The target is a bacterial methylmalonyl-CoA mutase.

Target sequence: METKRKPRILIGSIGLDGHELGALIVSRALQDAGMEVVYLGLNLTPDQVVETAIQEDVDIIGISSMSGIHLEALSDLLEDLKKSGAENISVIAGGIIPQEDLKGLEDLGVKGVFPSGSTTSEIINFINKNLLKNHQSA

Starting minibinder: SPMTLEEQREAVRYLLELKRSGLSEEEVFERWLDRLQQDQSDEQIADFVVKMKRRVAGELGDDDRAFFLRALEFIESMAF

The two are predicted to dock like this:
């Protein structure tokens, strides 16, 4: 009964952010690994991200964070997912993330954190491992 | 659209020119990325980086190939 649906990943950046290259590289690497990517770009609000994630039936939301508002933005995003009944969608984060914020992100419920220097292979492996766990409970 | 083959060759040629300049590896990679961004869109650069990491660059000698791969990894290590 198992479907052959590609993992579907939303990639975007919340708030003011001028740095797009890293998110584009990750998006292309995920596509090359056989995933479907919904690339939303920059300057999104948490509401826009959640609405699109539900409409597109994504498995994971990936948020690029460049400006230090990542704790507030990710908290809003996770709360909006909860209110919408979409907590099954996992959230990962990357970008310029101070070491001191890693614990806070984990406590908020972010499933994976990929600071600058993380490889695309690490991100791909994380996604595949977490989607396999989800499909096992079906 | 993707970088043309000629643009790809020029990008590699320039990297190897910078390698011979006596600059530190970090300064070489920073100047290389600056030049790429002057000539190409971020979308074109992302496509180039991902494509070239998959492909074995068989025309380069081992040292130059390793250097090229480290340069690609430098760009890839930018924030997600």
């Amino acid at each position: 009964m198992e479907t052959k649906r590609k993992p579907r990943i939303l990639i975007g950046s919340i708030g003011l952010d001028g740095h797009e290259l890293g998110a584009l590289i990750v998006s292309r690497a995920l596509q090359d690994a056989g995933m479907e990517v919904v690339y939303l770009g920059l300057n999104l609000t948490p509401d826009q991200v959640v609405e699109t994630a539900i409409q597109e039936d994504v498995d994971i939301i990936g948020i690029s964070s460049m400006s230090g508002i990542h704790l507030e933005a990710l908290s809003d995003l996770l709360e909006d997912l909860k209110k919408s009944g979409a907590e099954n969608i996992s959230v990962i984060a990357g970008g310029i993330i101070p070491q001191e914020d890693l614990k806070g992100l984990e406590d908020l419920g972010v499933k994976g954190v990929f600071p600058s220097g993380s490889t695309t292979s690490e991100i791909i492996n994380f996604i595949n491992k977490n989607l396999l766990k989800n499909h096992q409970s079906a | 659209s993707p970088m043309t083959l000629e643009e790809q060759r020029e990008a590699v040629r320039y990297l190897l020119e910078l390698k011979r300049s006596g600059l530190s590896e970090e300064e070489v990679f920073e100047r290389w990325l600056d030049r790429l961004q002057q000539d190409q869109s971020d979308e074109q650069i992302a496509d180039f980086v991902v494509k070239m990491k998959r492909r074995v660059a068989g025309e380069l000698g081992d040292d130059d190939r390793a250097f090229f791969l480290r340069a690609l990894e430098f760009i890839e290590s930018m924030a997600f």

All structures and binding effects here are computed rather than measured.

The first step puts tryptophan in place of the binder's Ile45 and tyrosine in place of its Phe80, which seems to diminish predicted affinity greatly. In the starting design, Ile45 rests against target Leu21, while Phe80 sits in a largely hydrophobic target pocket that includes Ile11, Val26, Ile92 and Ile123. Both replacements are bulkier, but the variant cannot be placed reliably, so no new contacts explain the loss. The starting design remains the incumbent, the best so far and the basis for the next edits.

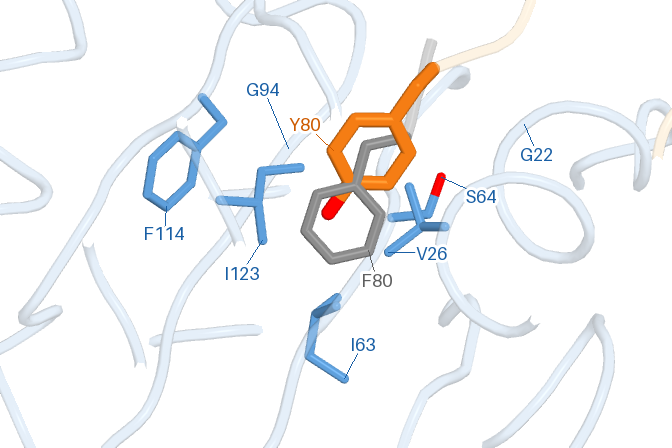
Tyrosine (orange) in place of binder Phe80 (gray), with target residues including Val26, Phe114 and Ile123 in blue. In every panel, a dashed line is a polar contact in that particular model; the text follows the consensus of the predictions, so the two can differ.

With aspartate in place of Glu43 and methionine in place of Phe80, the predicted effect on binding is negative. Binder position 43 trades packing against target Leu24 for a salt bridge to target Arg28. Met80 still reaches target Val26 and Ile123 but loses Ile11 and Ile92. A flexible chain may fill the pocket less well than a ring, although either edit could be responsible.

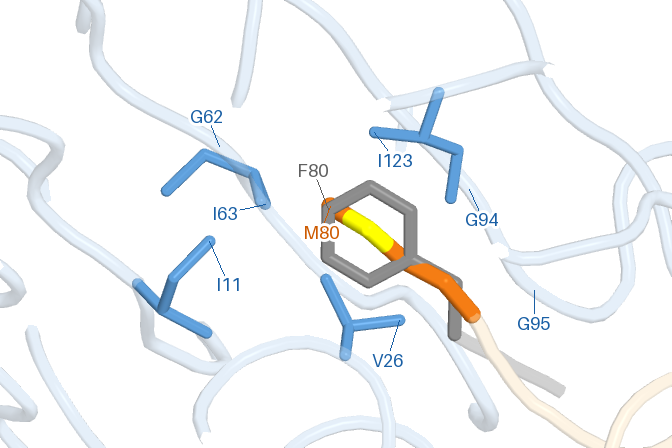
Methionine in place of Phe80, with target Ile11, Val26, Gly95 and Ile123.

Carrying only tyrosine in place of Phe80, the binder is predicted to bind less well than the incumbent. Tyr80 leaves the pocket and lies against target Met66. Tyrosine adds just a hydroxyl, so the pocket probably lacks either the room or a hydrogen-bonding partner for that group.

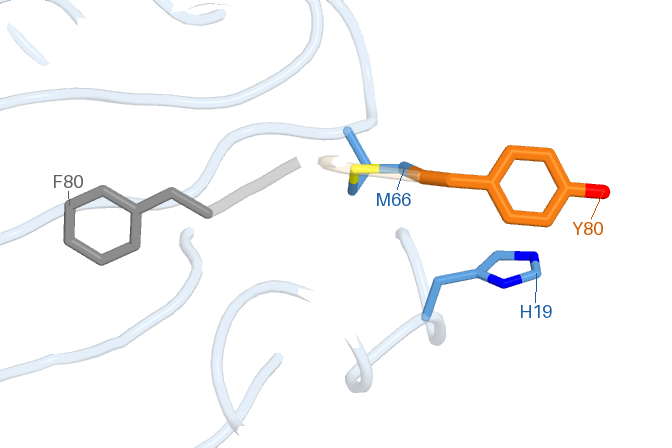
Tyrosine in place of Phe80, with the old binder overlaid on the new pose and target His19 and Met66 shown.

In complex with the target, the variant with threonine in place of Asp42 and aspartate in place of Glu76 is predicted to bind less favorably than the incumbent. Thr42 keeps its contact with target Leu21 and adds target Leu24. The shorter Asp76 retains a hydrogen bond to the backbone of target Thr120 but loses the one to its side chain. These modest shifts do not reveal which edit is costly.

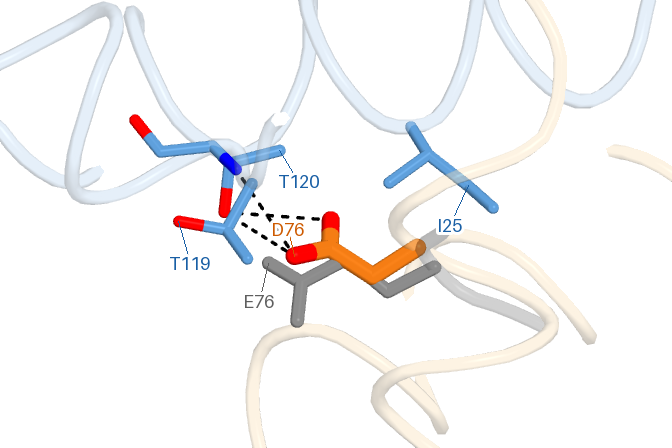
Aspartate in place of Glu76, with target Ile25, Thr119 and Thr120.

Aspartate in place of Glu43, together with leucine in place of Phe80, seems to diminish predicted affinity. Asp43 again pairs with target Arg28, while Leu80 keeps only target Val26 from the old pocket contacts. This suggests that hydrophobicity cannot substitute for the ring's size and shape, though the edit at 43 may share the blame.

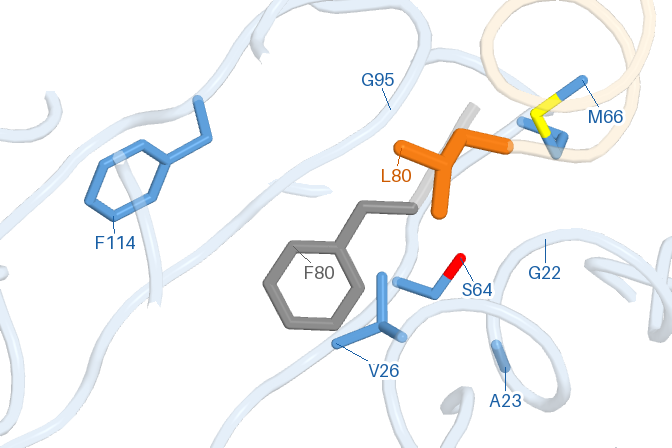
Leucine in place of Phe80, with target Val26, Ser64, Met66 and Phe114.

The modelled effect of aspartate in place of Val50 and lysine in place of Glu76 is negative. Val50 lies against target Arg28, Ala29 and Asp32, and its replacement brings a negative charge close to that same Asp32, where repulsion is likely. Binder Arg54 also loses its salt bridge to Asp32. Meanwhile, Lys76 leaves target Thr120 for target Ile25, so both edited sites are disturbed.

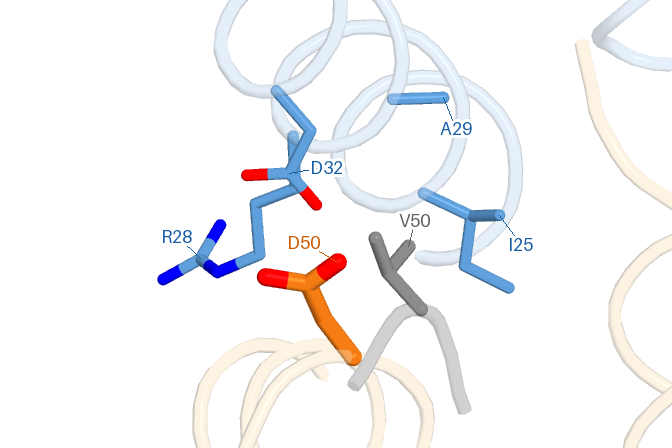
Aspartate in place of Val50, with target Ile25, Arg28, Ala29 and Asp32.

Carrying tryptophan in place of Ile45 as its sole edit, the binder is severely impaired in predicted binding relative to the incumbent. Where isoleucine meets target Leu21, tryptophan yields no dependable arrangement of the complex. The large indole plausibly does not fit there, and this edit alone could account for a loss like that in the first step.

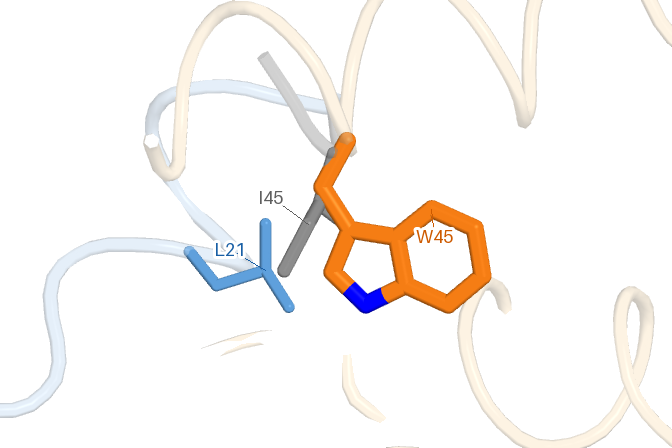
Tryptophan in place of Ile45, with target Leu21.

The variant with arginine in place of Glu76 is predicted to bind about as favorably as the incumbent. The hydrogen bonds to target Thr120 disappear, and Arg76 only grazes the surface. Elsewhere, binder Val49 and Ser77 gain packing against target Ile25 and Gly117, respectively, while binder Arg54 loses its salt bridge. The Glu76 hydrogen bonds thus appear dispensable, or at least replaceable. The edit is not kept.

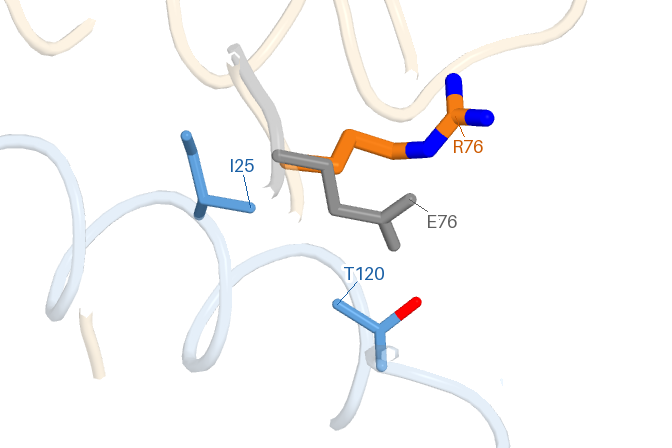
Arginine in place of Glu76, with target Ile25 and Thr120.

Phenylalanine in place of Asp42, with leucine in place of Phe80, seems to lower computed affinity. Phe42 adds target Glu20 to the existing contact with target Leu21, but Leu80 holds only Val26 and Ile123 of the target pocket. Leucine has now lost ground alongside two different partner edits, which points toward an underfilled pocket without proving it.

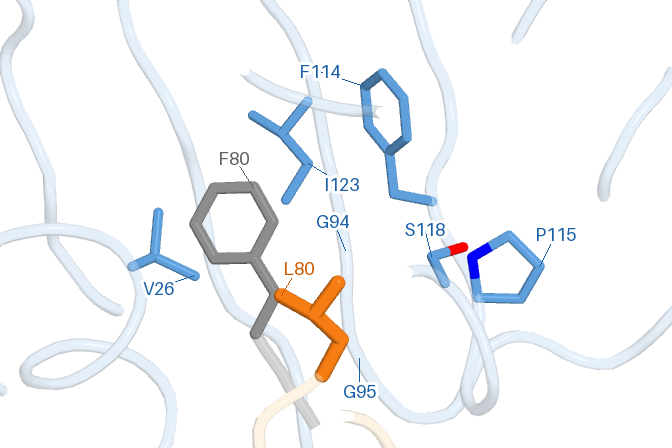
Leucine in place of Phe80, with target Val26, Gly94, Phe114 and Ile123.

For leucine in place of Asp42 and glutamine in place of Ala46, the predicted effect on binding is strongly negative. In the incumbent, the small Ala46 nestles against target Leu24 and Ile25, where a longer, polar side chain could be hard to accommodate. The variant has no trustworthy bound structure, however, and the two edits cannot be separated.

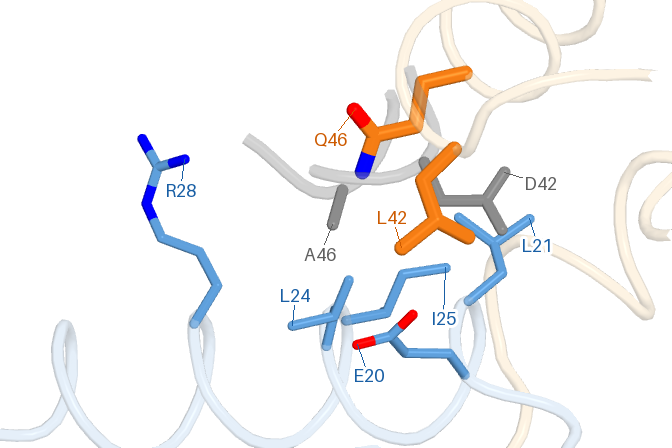
Leucine in place of Asp42 and glutamine in place of Ala46, with target Glu20, Leu21, Leu24 and Ile25.

Carrying glutamine in place of Glu76 and valine in place of Ser77, the binder is expected to bind far less well than the incumbent. The original residues hydrogen-bond to target Thr120 and Gly117, the latter backbone to backbone, whereas the variant's placement is uncertain. Since position 76 tolerates arginine, one possibility is that the branched valine distorts the helix leading to Phe80, but this step does not isolate it.

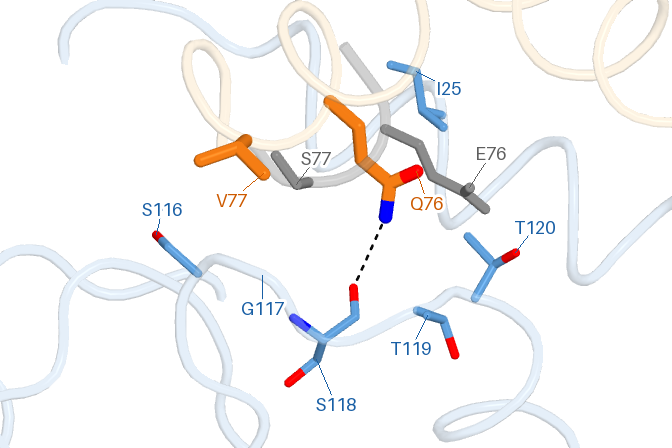
Glutamine in place of Glu76 and valine in place of Ser77, with target Gly117, Ser118 and Thr120.

In complex with the target, the variant with glutamate in place of Met52 is predicted to bind more favorably than the incumbent. Neither side chain at this loop position makes lasting contact with the target. Elsewhere, binder Asp47 forms a salt bridge with target Arg28, while binder Arg54 loses its bridge to target Asp32. The Asp47 bridge also appears in several losing variants, so the contacts do not readily explain the gain. Glu52 is carried forward in the new incumbent.

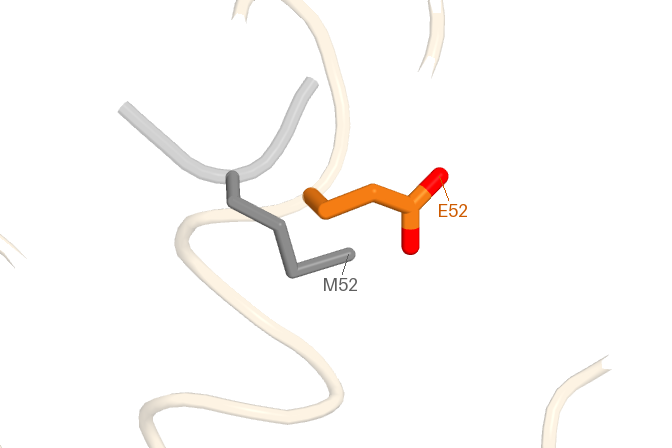
Glutamate in place of Met52, with no target residue near enough to show.

Arginine in place of Glu43, together with glycine in place of Lys51, seems to enhance predicted affinity. In the incumbent, Glu43 lies near the similarly charged target Glu20. Arginine removes that likely repulsion while still leaning on target Leu24. Gly51 just brushes target Arg28 and Asp32, whereas lysine has no persistent contact. Neither edit can be credited alone, and both join the incumbent.

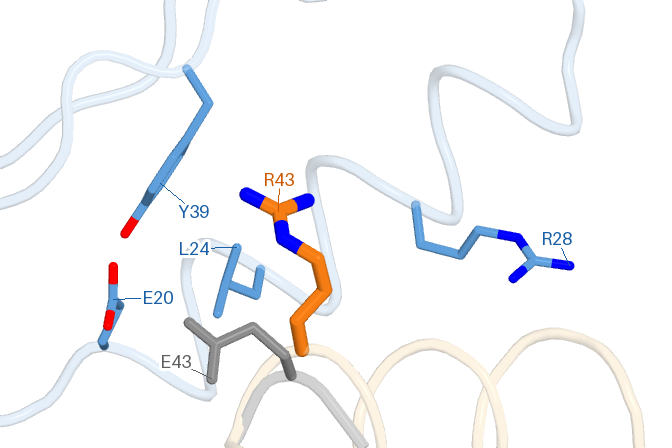
Arginine in place of Glu43, with target Glu20, Leu24, Arg28 and Tyr39.

The computed effect of asparagine in place of Gln37 and tyrosine in place of Phe80 is strongly negative. Binder position 37 only skims target Leu21 before and after. Tyr80, however, gives up the pocket and the backbone hydrogen bonds to target Gly22 and Ser64, settling against target Gly95. Given its earlier result alone, tyrosine is the likelier cause.

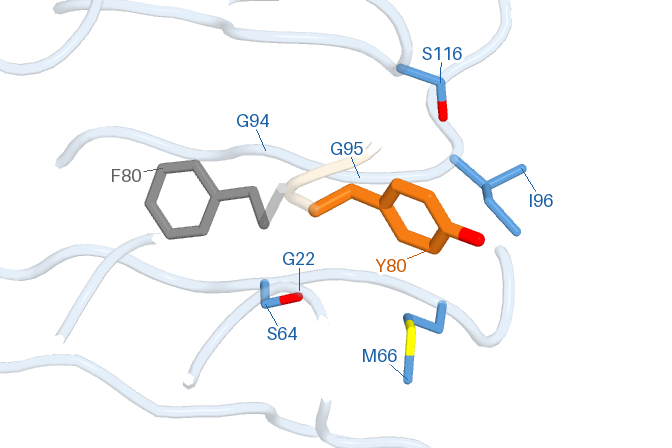
Tyrosine in place of Phe80, with target Gly22, Ser64, Gly94 and Gly95.

Carrying alanine in place of Val50 and glutamine in place of Glu76, the binder falls far below the incumbent in modelled binding. Val50 spans target Ile25, Arg28 and Ala29, but alanine reaches only Arg28. Gln76 loses the hydrogen bond to target Thr120. Reduced hydrophobic packing is a plausible cost, though glutamine, present in two large losses, may also contribute.

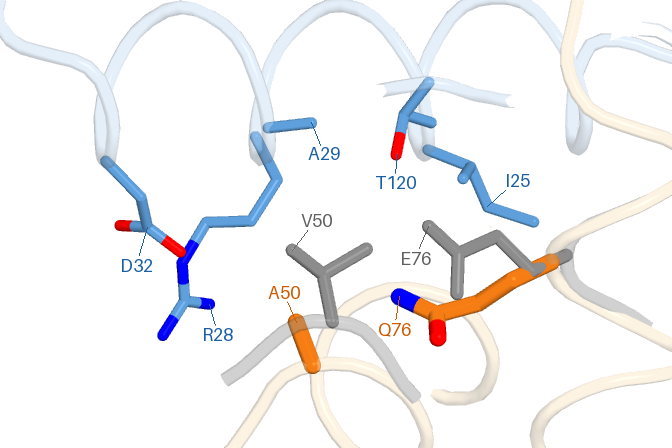
Alanine in place of Val50 and glutamine in place of Glu76, with target Ile25, Arg28, Ala29 and Thr120.

The variant with phenylalanine in place of Asp42 and glutamine in place of Phe80 is expected to bind far less favorably than the incumbent. Phe42 rests against target Glu20 and Leu21 but loses aspartate's hydrogen bond to the Leu21 backbone. Gln80 makes only glancing contacts, consistent with a polar amide being a poor match for a hydrophobic pocket, although both edits may matter.

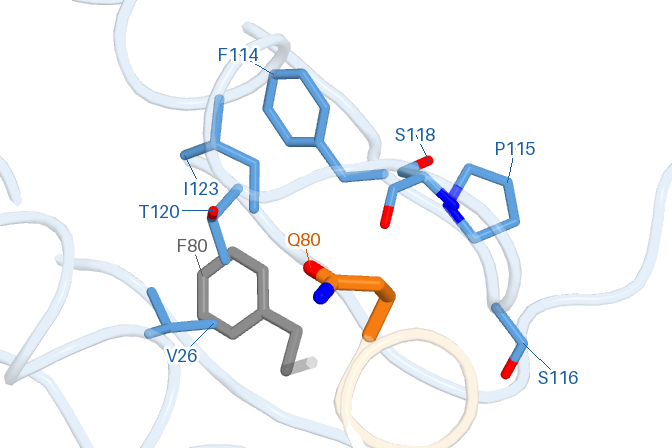
Glutamine in place of Phe80, with target Val26, Phe114, Thr120 and Ile123.

The best design overall has arginine in place of Glu43, glycine in place of Lys51 and glutamate in place of Met52. It is predicted to bind far better than the starting design, with a confidently modelled interface.

Final sequence: SPMTLEEQREAVRYLLELKRSGLSEEEVFERWLDRLQQDQSDRQIADFVVGEKRRVAGELGDDDRAFFLRALEFIESMAF

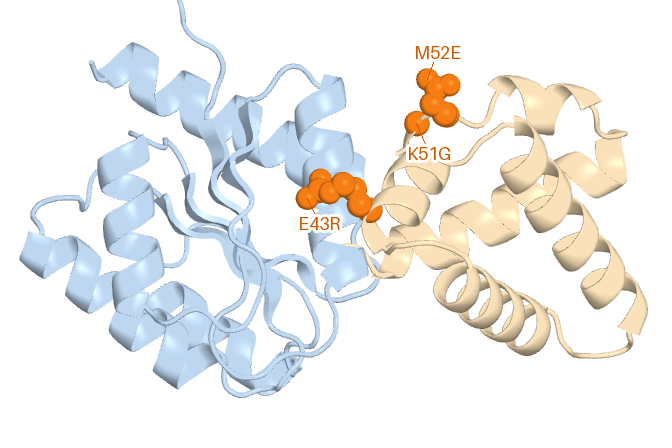
The final complex, with the target pale blue, the binder pale orange and the changed side chains as orange spheres.

Against this target, the predictions favor phenylalanine at binder position 80, filling the pocket lined by target Ile11, Val26, Ile92, Phe114 and Ile123. Every variant with tyrosine, methionine, leucine or glutamine there fares worse. The predictions also favor compact hydrophobic residues, binder Ile45, Ala46 and Val50, along the target helix from Leu21 to Ala29. They disfavor tryptophan at 45 and, on the weaker evidence of paired edits, glutamine at 46 and aspartate or alanine at 50.

Around this core, the favored design places Arg43 instead of an acid near target Glu20, pairs Asp47 with target Arg28, and keeps Asp42 and Ser77 hydrogen-bonded to the target backbone. Binder Glu76 bonds to target Thr120, though arginine is predicted to serve about as well. The predictions also favor binder Glu52 and, in company with Arg43, Gly51, even though neither makes firm contact with the target.